The target was a PorT family protein from Flavisolibacter sp.

Target sequence: MKKITLTGLCVMMLSGVLFAQHHAQIGIKGGANFSALSANGSSSDQRTGFNAGLLAHFHVSPHFAVQPEVMYSSQGAEYTDVAKTKLNYINVPVLGQYMFGNGLRLQTGPQVGILTSAESKNGNTETEVKSSFKKTDVSWSFGTSYLTRSNIGIDARYNLGLTDISKNNSDLKNRVWQVGLFYQFR

Starting nanobody, numbered sequentially along the chain: QVKLQESGGGLVQPGGSLRLSCASSVPVSSFFVTGWYRQAPGKQRELVAGIVQNIFKNYADSVKGRFTISRDDAKNTVFLQMNSLTTEDTAVYYCNAARSASGRRYDYWGQGTQVTVSS

Predicted complex (target, then binder):
């Protein structure tokens, strides 16, 4: 399963590159995360982090596009006096987009994340806690973006975690707001 | 109305042990974080130990290895096991719990329980 997850991601990435050779507009994206964790109807405080990565934008009709992305995403949660948790992911969302024609897009779609590192910080002490978390995070993304005629755009989205990322069945789910800029090449 | 009630404090000799309990009027799993703070006379309140959704535990450096926090959802209670006590541990110990809902954070505190360590 561990090797299958990595192999599956590589196959999906390779397939995207081959499709991109036909009609994709490639881009780069970077921005801020405002992330929290939710469990049992309660949530943590937000942790500010960042994301950066690549996108491929495919027109499938005059008003519809599909946009897979590969993003490094620094997420996590805070509670003021007790803990700060940093959870770093490689996220692969696949967004469907409705394009209004004036640059505005509405977007939604699934996202799979692979945990690359996890730390818990208390005061000056940092402890690696990756073993307390599942490697895979599944979420659903909702958002909007706006692409200007200069090929610079803004992107805002909310990633609603759907799967429990804890190994101890705490029903712990990611809740991430993202805002950022992107540049879409020809 | 959320209420937290501490118990288990008292007088103990150096090297002794005490177990503090914090009973909650609502399920403790509804709090994202629970913890214990203490305040000695003339000093600021300080975090002793905290537990985040029964996943992560954090301790003040001064109590690491001696104190253990735990949360029992079935008993609706948060515990602090204090071993190898010293006179520097003398303080009023407060239970704290917090949760966030609809963008607002709610913090709740108990009334405190006195722990006195003296020979």
């Amino acid at each position: 399963m561990k090797k299958i997850t990595l192999t599956g991601l590589c196959v999906m990435m390779l397939s995207g590159v081959l499709f991109a050779q036909h009609h994709a507009q490639i881009g780069i994206k970077g921005g801020a995360n405002f992330s929290a964790l939710s469990a049992n109807g309660s949530s943590s405080d937000q942790r500010t982090g960042f994301n950066a990565g690549l996108l491929a934008h495919f027109h499938v009709s005059p008003h519809f596009a599909v946009q897979p992305e590969v993003m490094y995403s620094s997420q996590g949660a805070e509670y003021t006096d007790v803990a700060k948790t940093k959870l770093n992911y490689i996220n692969v969302p696949v967004l469907g987009q409705y394009m209004f024609g004036n640059g505005l897009r509405l977007q939604t779609g699934p996202q799979v994340g692979i945990l690359t590192s996890a730390e818990s910080k208390n005061g000056n002490t940092e402890t690696e806690v990756k073993s307390s978390f599942k490697k895979t995070d599944v979420s659903w993304s909702f958002g909007t973006s706006y692409l200007t005629r200069s090929n610079i755009g803004i992107d805002a989205r909310y990633n609603l975690g759907l799967t429990d990322i804890s190994k101890n069945n705490s029903d712990l789910k990611n809740r991430v707001w993202q805002v950022g800029l992107f540049y879409q090449f020809r | 109305q959320v209420k937290l009630q501490e118990s288990g404090g008292g007088l103990v000799q150096p090297g002794g042990s005490l177990r503090l309990s914090c009973a909650s009027s609502v399920p403790v799993s509804s709090f994202f974080v629970t913890g214990w703070y203490r305040q000695a006379p003339g000093k600021q309140r300080e975090l002793v130990a905290g537990i985040v959704q029964n996943i992560f535990k954090n301790y003040a450096d001064s109590v690491k290895g001696r104190f253990t926090i735990s949360r029992d959802d079935a008993k609706n209670t948060v515990f602090l096991q204090m071993n190898s006590l010293t006179t520097e541990d003398t303080a009023v110990y407060y239970c704290n719990a917090a949760r966030s809902a609809s963008g607002r954070r709610y913090d709740y505190w108990g009334q405190g329980t006195q722990v006195t360590v003296s020979s």

All structures and binding effects described here were computed, not measured.

The first trial made the substitutions Phe32→Tyr/Gly50→Arg in the binder, and predicted affinity fell. Phe32, in CDR1, had nestled against the target's Leu37, Ser38, Ser42 to Ser44 and Leu172, while Gly50, in CDR2, had only grazed target Val82. The variant could not be placed reliably, so either the added hydroxyl or the bulky new cation might have been responsible. The starting design remained the template, the best design so far on which each trial was built.

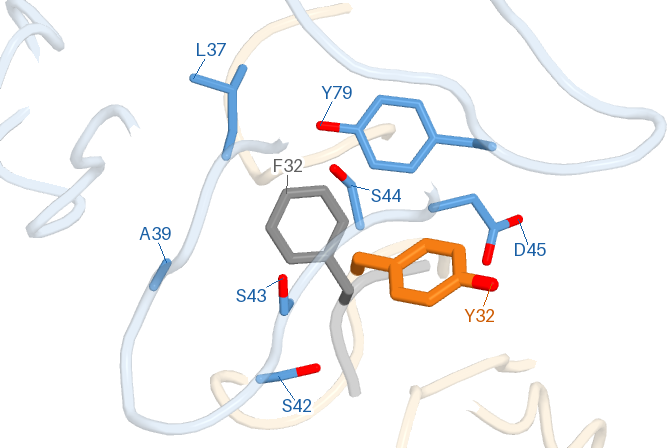
Binder Phe32→Tyr, with the old side chain gray, the new one orange, and target residues including Leu37, Ser42 and Tyr79 blue. Each close-up shows one of several predicted models, with close polar atoms joined by dashes; the text counts only contacts that most of the models share.

Trial 2 tested Ser29→Thr/Arg105→Tyr and came out far behind in the prediction. Binder Ser29 had lain at the edge of contact with target Asn40, and Arg105, in CDR3, had just reached target Asp45 and Thr80. Losing a positive charge near an aspartate may have mattered, but such faint contacts did not explain so large a drop, and the variant gave no dependable structure.

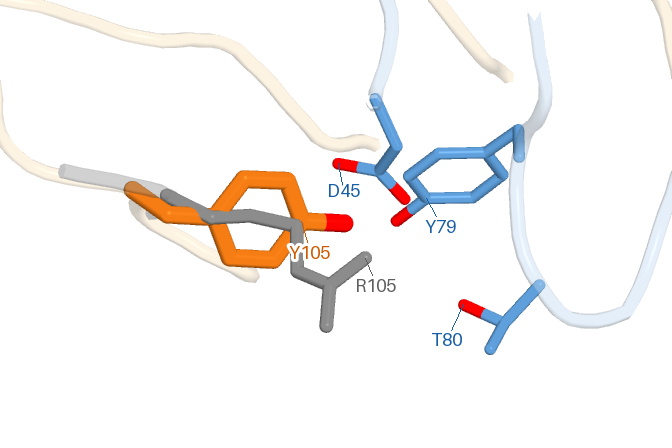
Binder Arg105→Tyr, overlaid on the earlier design's pose, beside target Asp45, Tyr79 and Thr80.

With Ser30→His/Asn58→Phe in trial 3, predicted affinity rose. Binder position 30 kept its backbone hydrogen bond to target Ser42. In CDR2, Asn58 had hydrogen-bonded to the backbone of target Val82 and touched Asn122, whereas Phe58 rested on target Ala83. Elsewhere the binder lost packing against Val82 and Thr85, but its Phe56 reached target Tyr79, and its Arg99 and Arg105 bonded to the target backbone at Gly41 and Tyr79, respectively. The interface seemed to have resettled as a whole, and both substitutions entered the template.

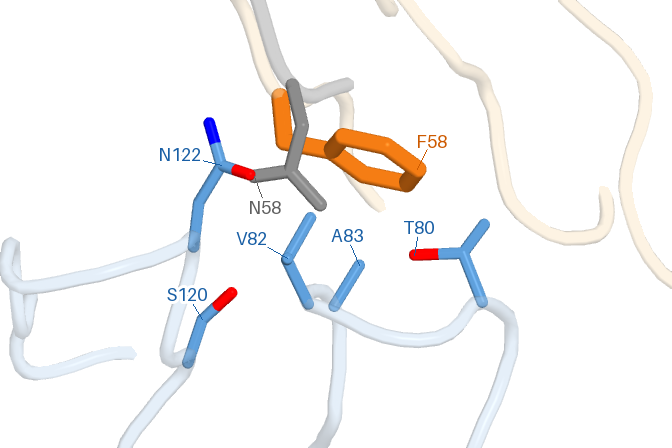
Binder Asn58→Phe among target Thr80, Val82, Ala83, Ser120 and Asn122.

Trial 4, Phe56→Tyr/Ser100→Thr, left predicted affinity about the same. Binder Tyr56 stayed against target Tyr79, added hydrogen bonds to it and to Thr85, and reached Phe133. Binder Thr100 preserved the serine's bonds to target Ser43 and Asp45. A hydroxyl gives up water to enter an interface, so the new bonds may only have repaid that cost. Neither substitution was kept.

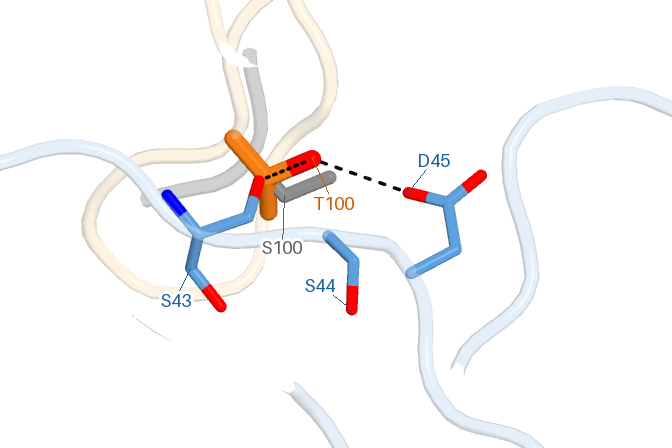
Binder Ser100→Thr beside target Ser43, Ser44 and Asp45.

Ser29→Ala/Arg99→Leu, in trial 5, came out level in the prediction and was not adopted. Binder position 29 remained marginally in touch with target Asn40. Leu99 gave up the arginine's hydrogen bond to the backbone of target Gly41 and only brushed Ser42 and Ser43, which suggested that this bond was dispensable.

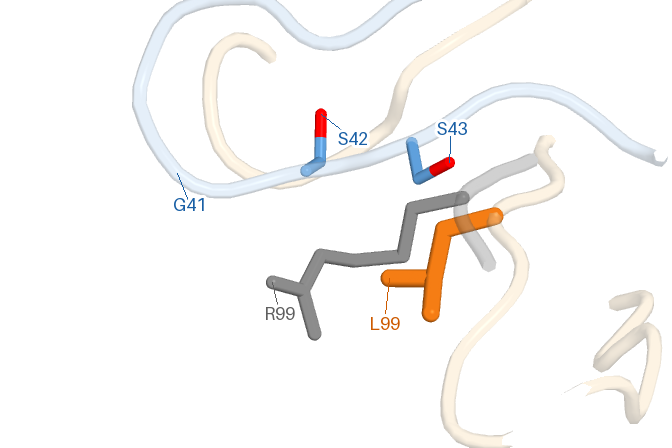
Binder Arg99→Leu near target Gly41, Ser42 and Ser43.

Trial 6 introduced Phe58→Trp/Tyr59→Phe, and predicted affinity held steady. The larger ring at binder position 58 spread from target Ala83 onto Tyr79 and Asn122, and binder Phe56 gained contact with target Phe133. Position 59 bonded to target Asn122 through its backbone, which needed no hydroxyl. Broader contact brought no evident benefit, and the template stood.

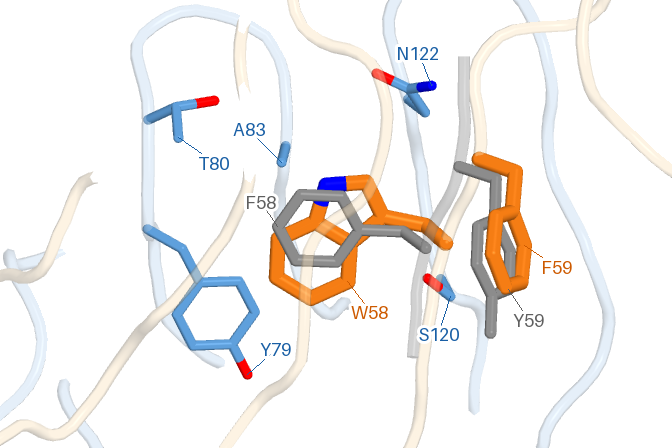
Binder Phe58→Trp/Tyr59→Phe with target Tyr79, Thr80, Ala83, Ser120 and Asn122.

In trial 7, Asn54→Ser/Arg105→Asp came out behind in the prediction. Binder Ser54 retained the backbone hydrogen bond to target Asn168. Arg105, however, had by now formed a salt bridge with target Asp45 as well as its bond to the Tyr79 backbone, and aspartate made no lasting contact in its place. Binder Arg99 and Ser100 also lost their bonds to target Gly41 and Asp45. Placing a negative charge near Asp45 was the likelier cause, and the pair was dropped.

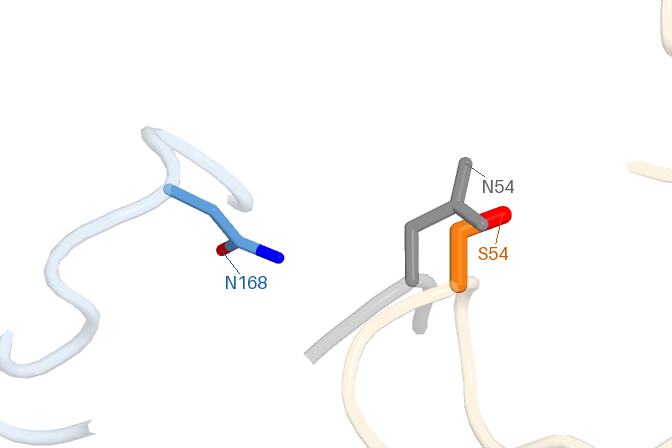
Binder Asn54→Ser next to target Asn168.

Trial 8 made the single substitution Phe32→Ser, and predicted affinity fell sharply. The template's ring had lain against target Leu37, Tyr79 and Leu172, along with Ser38 and the Ser42 to Ser44 loop. With serine, no trustworthy binding arrangement emerged. A small polar side chain presumably could not fill this partly hydrophobic site, and Phe32 stayed.

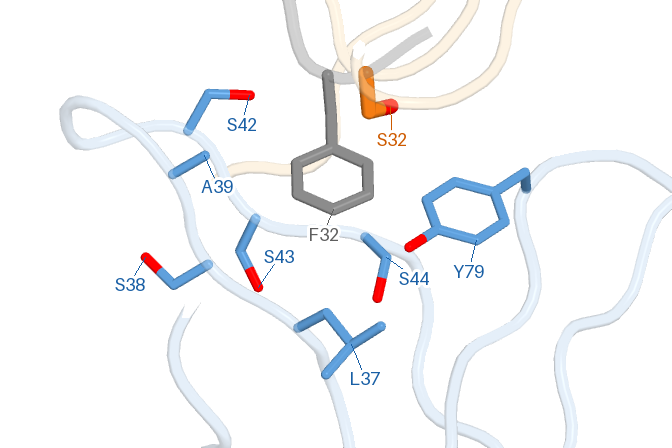
Binder Phe32→Ser amid target residues including Leu37, Ser38, Ser42 and Tyr79.

Next came Phe32→Arg/Tyr59→His, in trial 9, which finished far behind in the prediction and was discarded. The complex was too uncertain to show what became of the packing at binder position 32, or of the bond from position 59 to target Asn122. A flexible, charged arginine seemed a poor replacement for a ring among leucines, although His59 could have contributed.

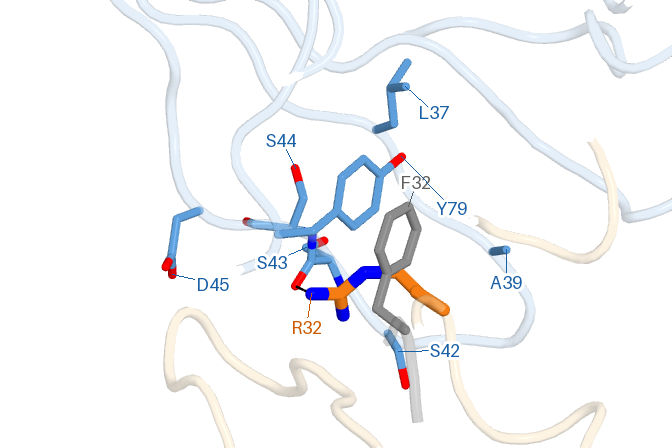
Binder Phe32→Arg with target residues including Leu37, Ser43, Asp45 and Tyr79.

Trial 10 combined Phe56→Leu/Arg99→Asn and came out ahead in the prediction. Binder Phe56 had leaned on target Tyr79, whereas Leu56 settled against Thr85, Val129 and Phe133, a largely nonpolar patch suited to an aliphatic side chain. Binder Phe58 now reached target Tyr79 and Thr80. Asn99 exchanged the arginine's bond to target Gly41 for one to the Ser43 backbone and touched Ser42. Better CDR2 packing was a plausible explanation, but the two effects could not be separated. Both substitutions joined the template.

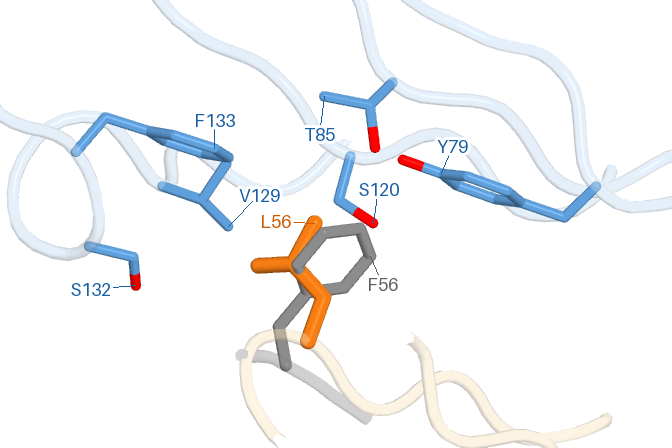
Binder Phe56→Leu among target residues including Tyr79, Thr85, Val129 and Phe133.

Ile55→Leu, alone in trial 11, raised predicted affinity. The binder's isoleucine had contacted target Ser166, Ser170 and Leu172; leucine kept Ser166 and turned toward Ser132, Phe133 and Asn168. Since these side chains are isomers, the gain probably came from shape, with leucine's more distant branch point letting it join Leu56 against target Phe133. Binder Gln53 lost a hydrogen bond to target Ser42, yet this design became the template.

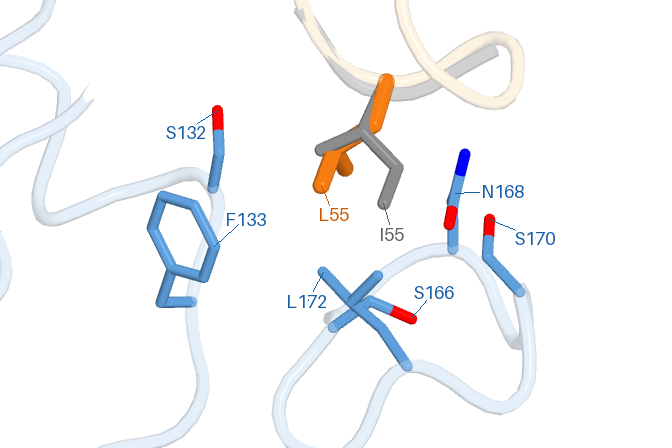
Binder Ile55→Leu with target Ser132, Phe133, Ser166, Asn168, Ser170 and Leu172.

Trial 12 tried Asn99→Phe/Ser100→Thr, with little change in predicted affinity. Binder Phe99 lay against target Ser42 as asparagine had, and Thr100 maintained the bonds to target Ser43 and Asp45, while binder Phe32 lost touch with Ser42. Position 99 appeared to accept very different side chains. The template was unchanged.

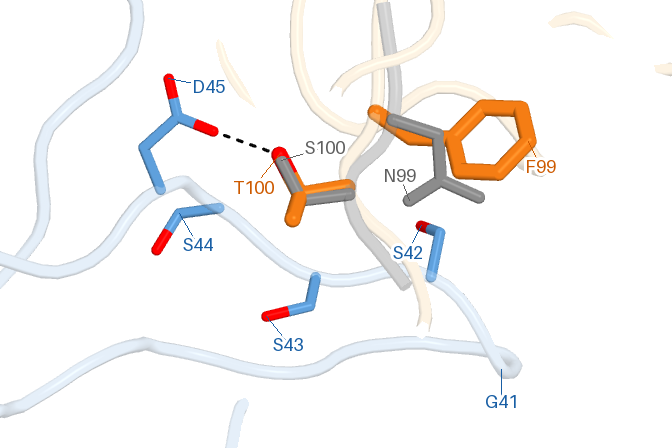
Binder Asn99→Phe/Ser100→Thr along the target loop from Gly41 to Asp45.

After Gln53→Pro/Tyr59→Trp in trial 13, predicted affinity fell. Binder Gln53 had touched target Ala39 and made a backbone hydrogen bond to Ser170, and proline did neither. Nearby, binder Leu55 slid from target Ser132, Ser166 and Asn168 toward Leu172, while Trp59 kept the backbone bond to target Asn122. Proline, which restricts the backbone and lacks an amide hydrogen, may have distorted CDR2. The pair was set aside.

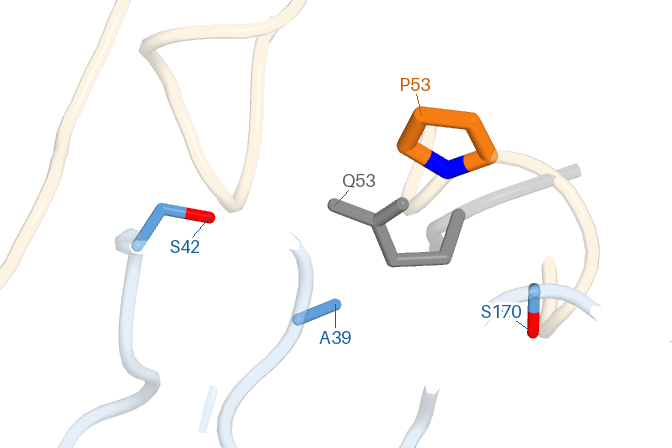
Binder Gln53→Pro near target Ala39, Ser42 and Ser170.

Trial 14, Val33→Leu/Leu56→Ile, came out behind in the prediction and was not carried forward. Binder position 33 still touched target Tyr79, but Ile56 held only target Phe133, losing Thr85 and Val129. Branching close to the backbone probably covered this patch less well, though crowding by the larger Leu33 could not be excluded.

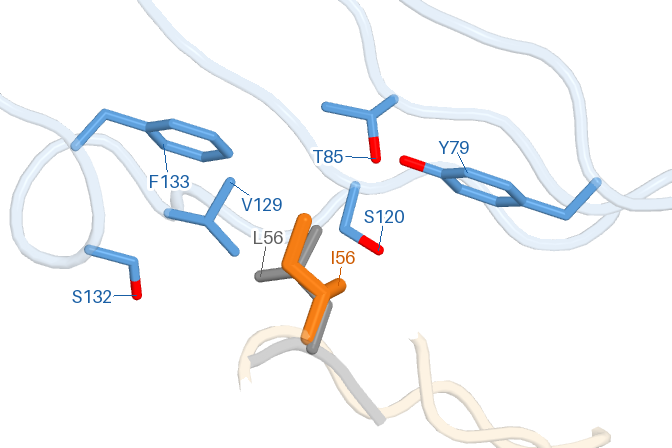
Binder Leu56→Ile beside target residues including Thr85, Val129 and Phe133.

Phe32→Trp/Tyr59→Phe followed in trial 15, and predicted affinity fell steeply. Binder Trp32 retained the phenylalanine's partners, adding target Ala39 and a hydrogen bond to Ser42. However, the backbone-to-backbone bond between binder Ser100 and target Ser43 disappeared, as did the bond from position 59 to target Asn122. Because Phe59 had been tolerated in trial 6, suspicion fell on the larger ring, which may have wedged the surfaces apart. The template stayed as it was.

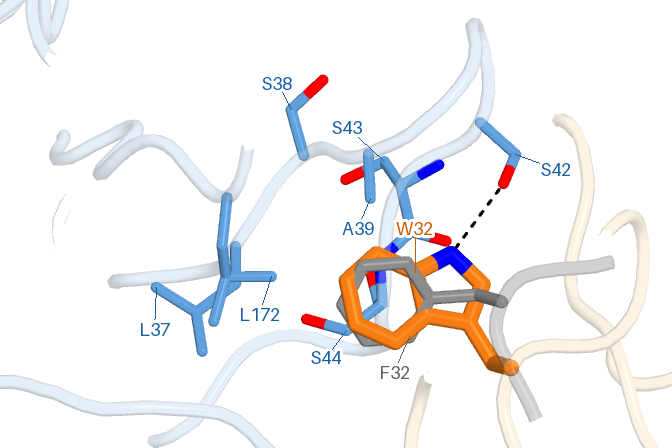
Binder Phe32→Trp among target residues including Leu37, Ala39, Ser42, Ser43 and Leu172.

Trial 16 made Ser100→Thr on its own and finished even with the template in the prediction. Threonine kept the backbone bond to target Ser43 and the hydrogen bond to Asp45, adding some packing against Ser43. Either small hydroxyl-bearing residue seemed to serve, and the binder kept its serine.

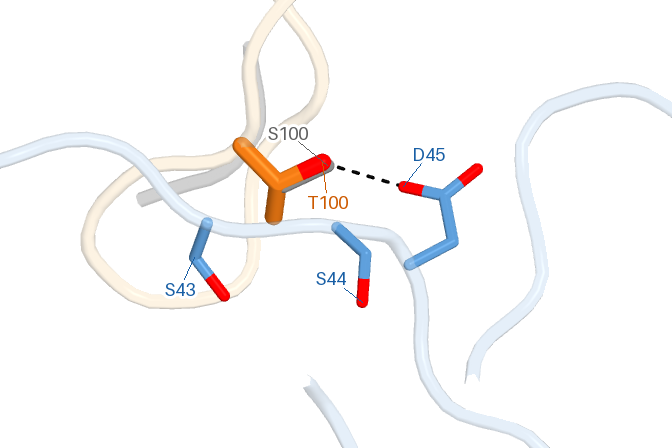
Binder Ser100→Thr with target Ser43, Ser44 and Asp45.

In trial 17, His30→Ser restored the starting residue, and predicted affinity scarcely moved. Both residues only skimmed target Ser42. This suggested that Phe58 had supplied the gain in trial 3, although the surrounding design had changed since then. His30 remained in the template.

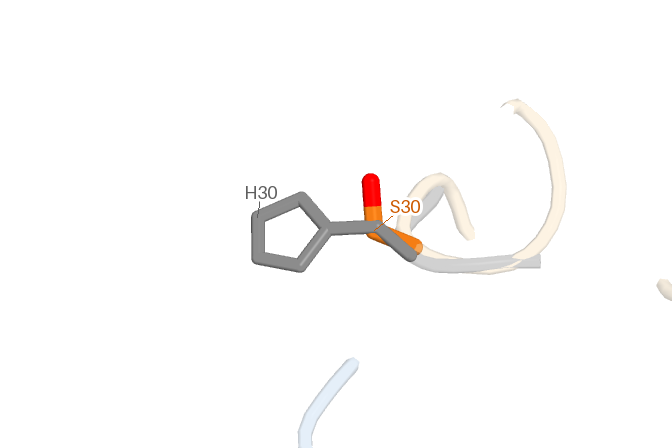
Binder His30→Ser, with no target residue near enough to be drawn.

The best design overall was the template from trial 11, carrying Ser30→His/Ile55→Leu/Phe56→Leu/Asn58→Phe/Arg99→Asn. It came out far ahead of the starting nanobody in the prediction, and its interface was modelled with moderate confidence.

Its sequence was: QVKLQESGGGLVQPGGSLRLSCASSVPVSHFFVTGWYRQAPGKQRELVAGIVQNLLKFYADSVKGRFTISRDDAKNTVFLQMNSLTTEDTAVYYCNAANSASGRRYDYWGQGTQVTVSS

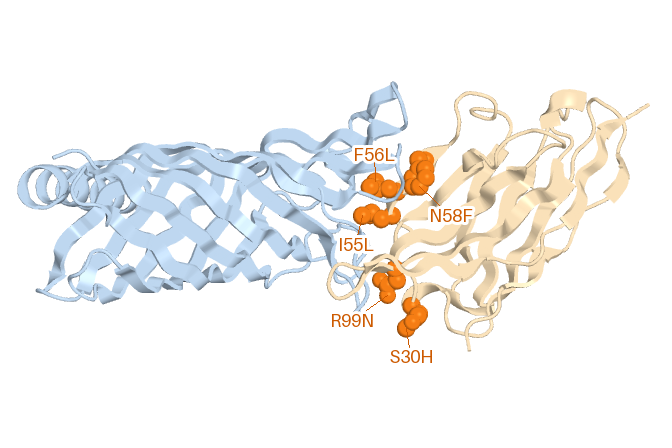
The whole final complex, with the target pale blue, the binder pale orange and the side chains that differ from the start as orange spheres.

Taken together, the predictions favored phenylalanine at binder position 32, seated against the target's Leu37, Tyr79, Leu172 and serine-rich loop. In CDR2 they favored leucines at 55 and 56 around target Phe133, and an aromatic ring at 58 near target Tyr79 and Ala83. The evidence was most direct for Phe32 and Leu55, the positions in this group that were changed singly. Around that core, the favored binder kept Gln53's backbone bond to target Ser170, serine or threonine at 100 against target Ser43 and Asp45, and arginine at 105 paired with Asp45. Binder positions 30 and 99 were more forgiving.

The predictions disfavored every design that replaced Phe32 or Arg105, as well as those carrying proline at 53 or isoleucine at 56, though most of these changes came with a second substitution. Extra bulk or extra hydrogen bonds did not reliably help. What the predictions rewarded on this target was nonpolar side chains of a fitting shape, with the backbone bond to target Ser43 and the salt bridge to Asp45 left intact.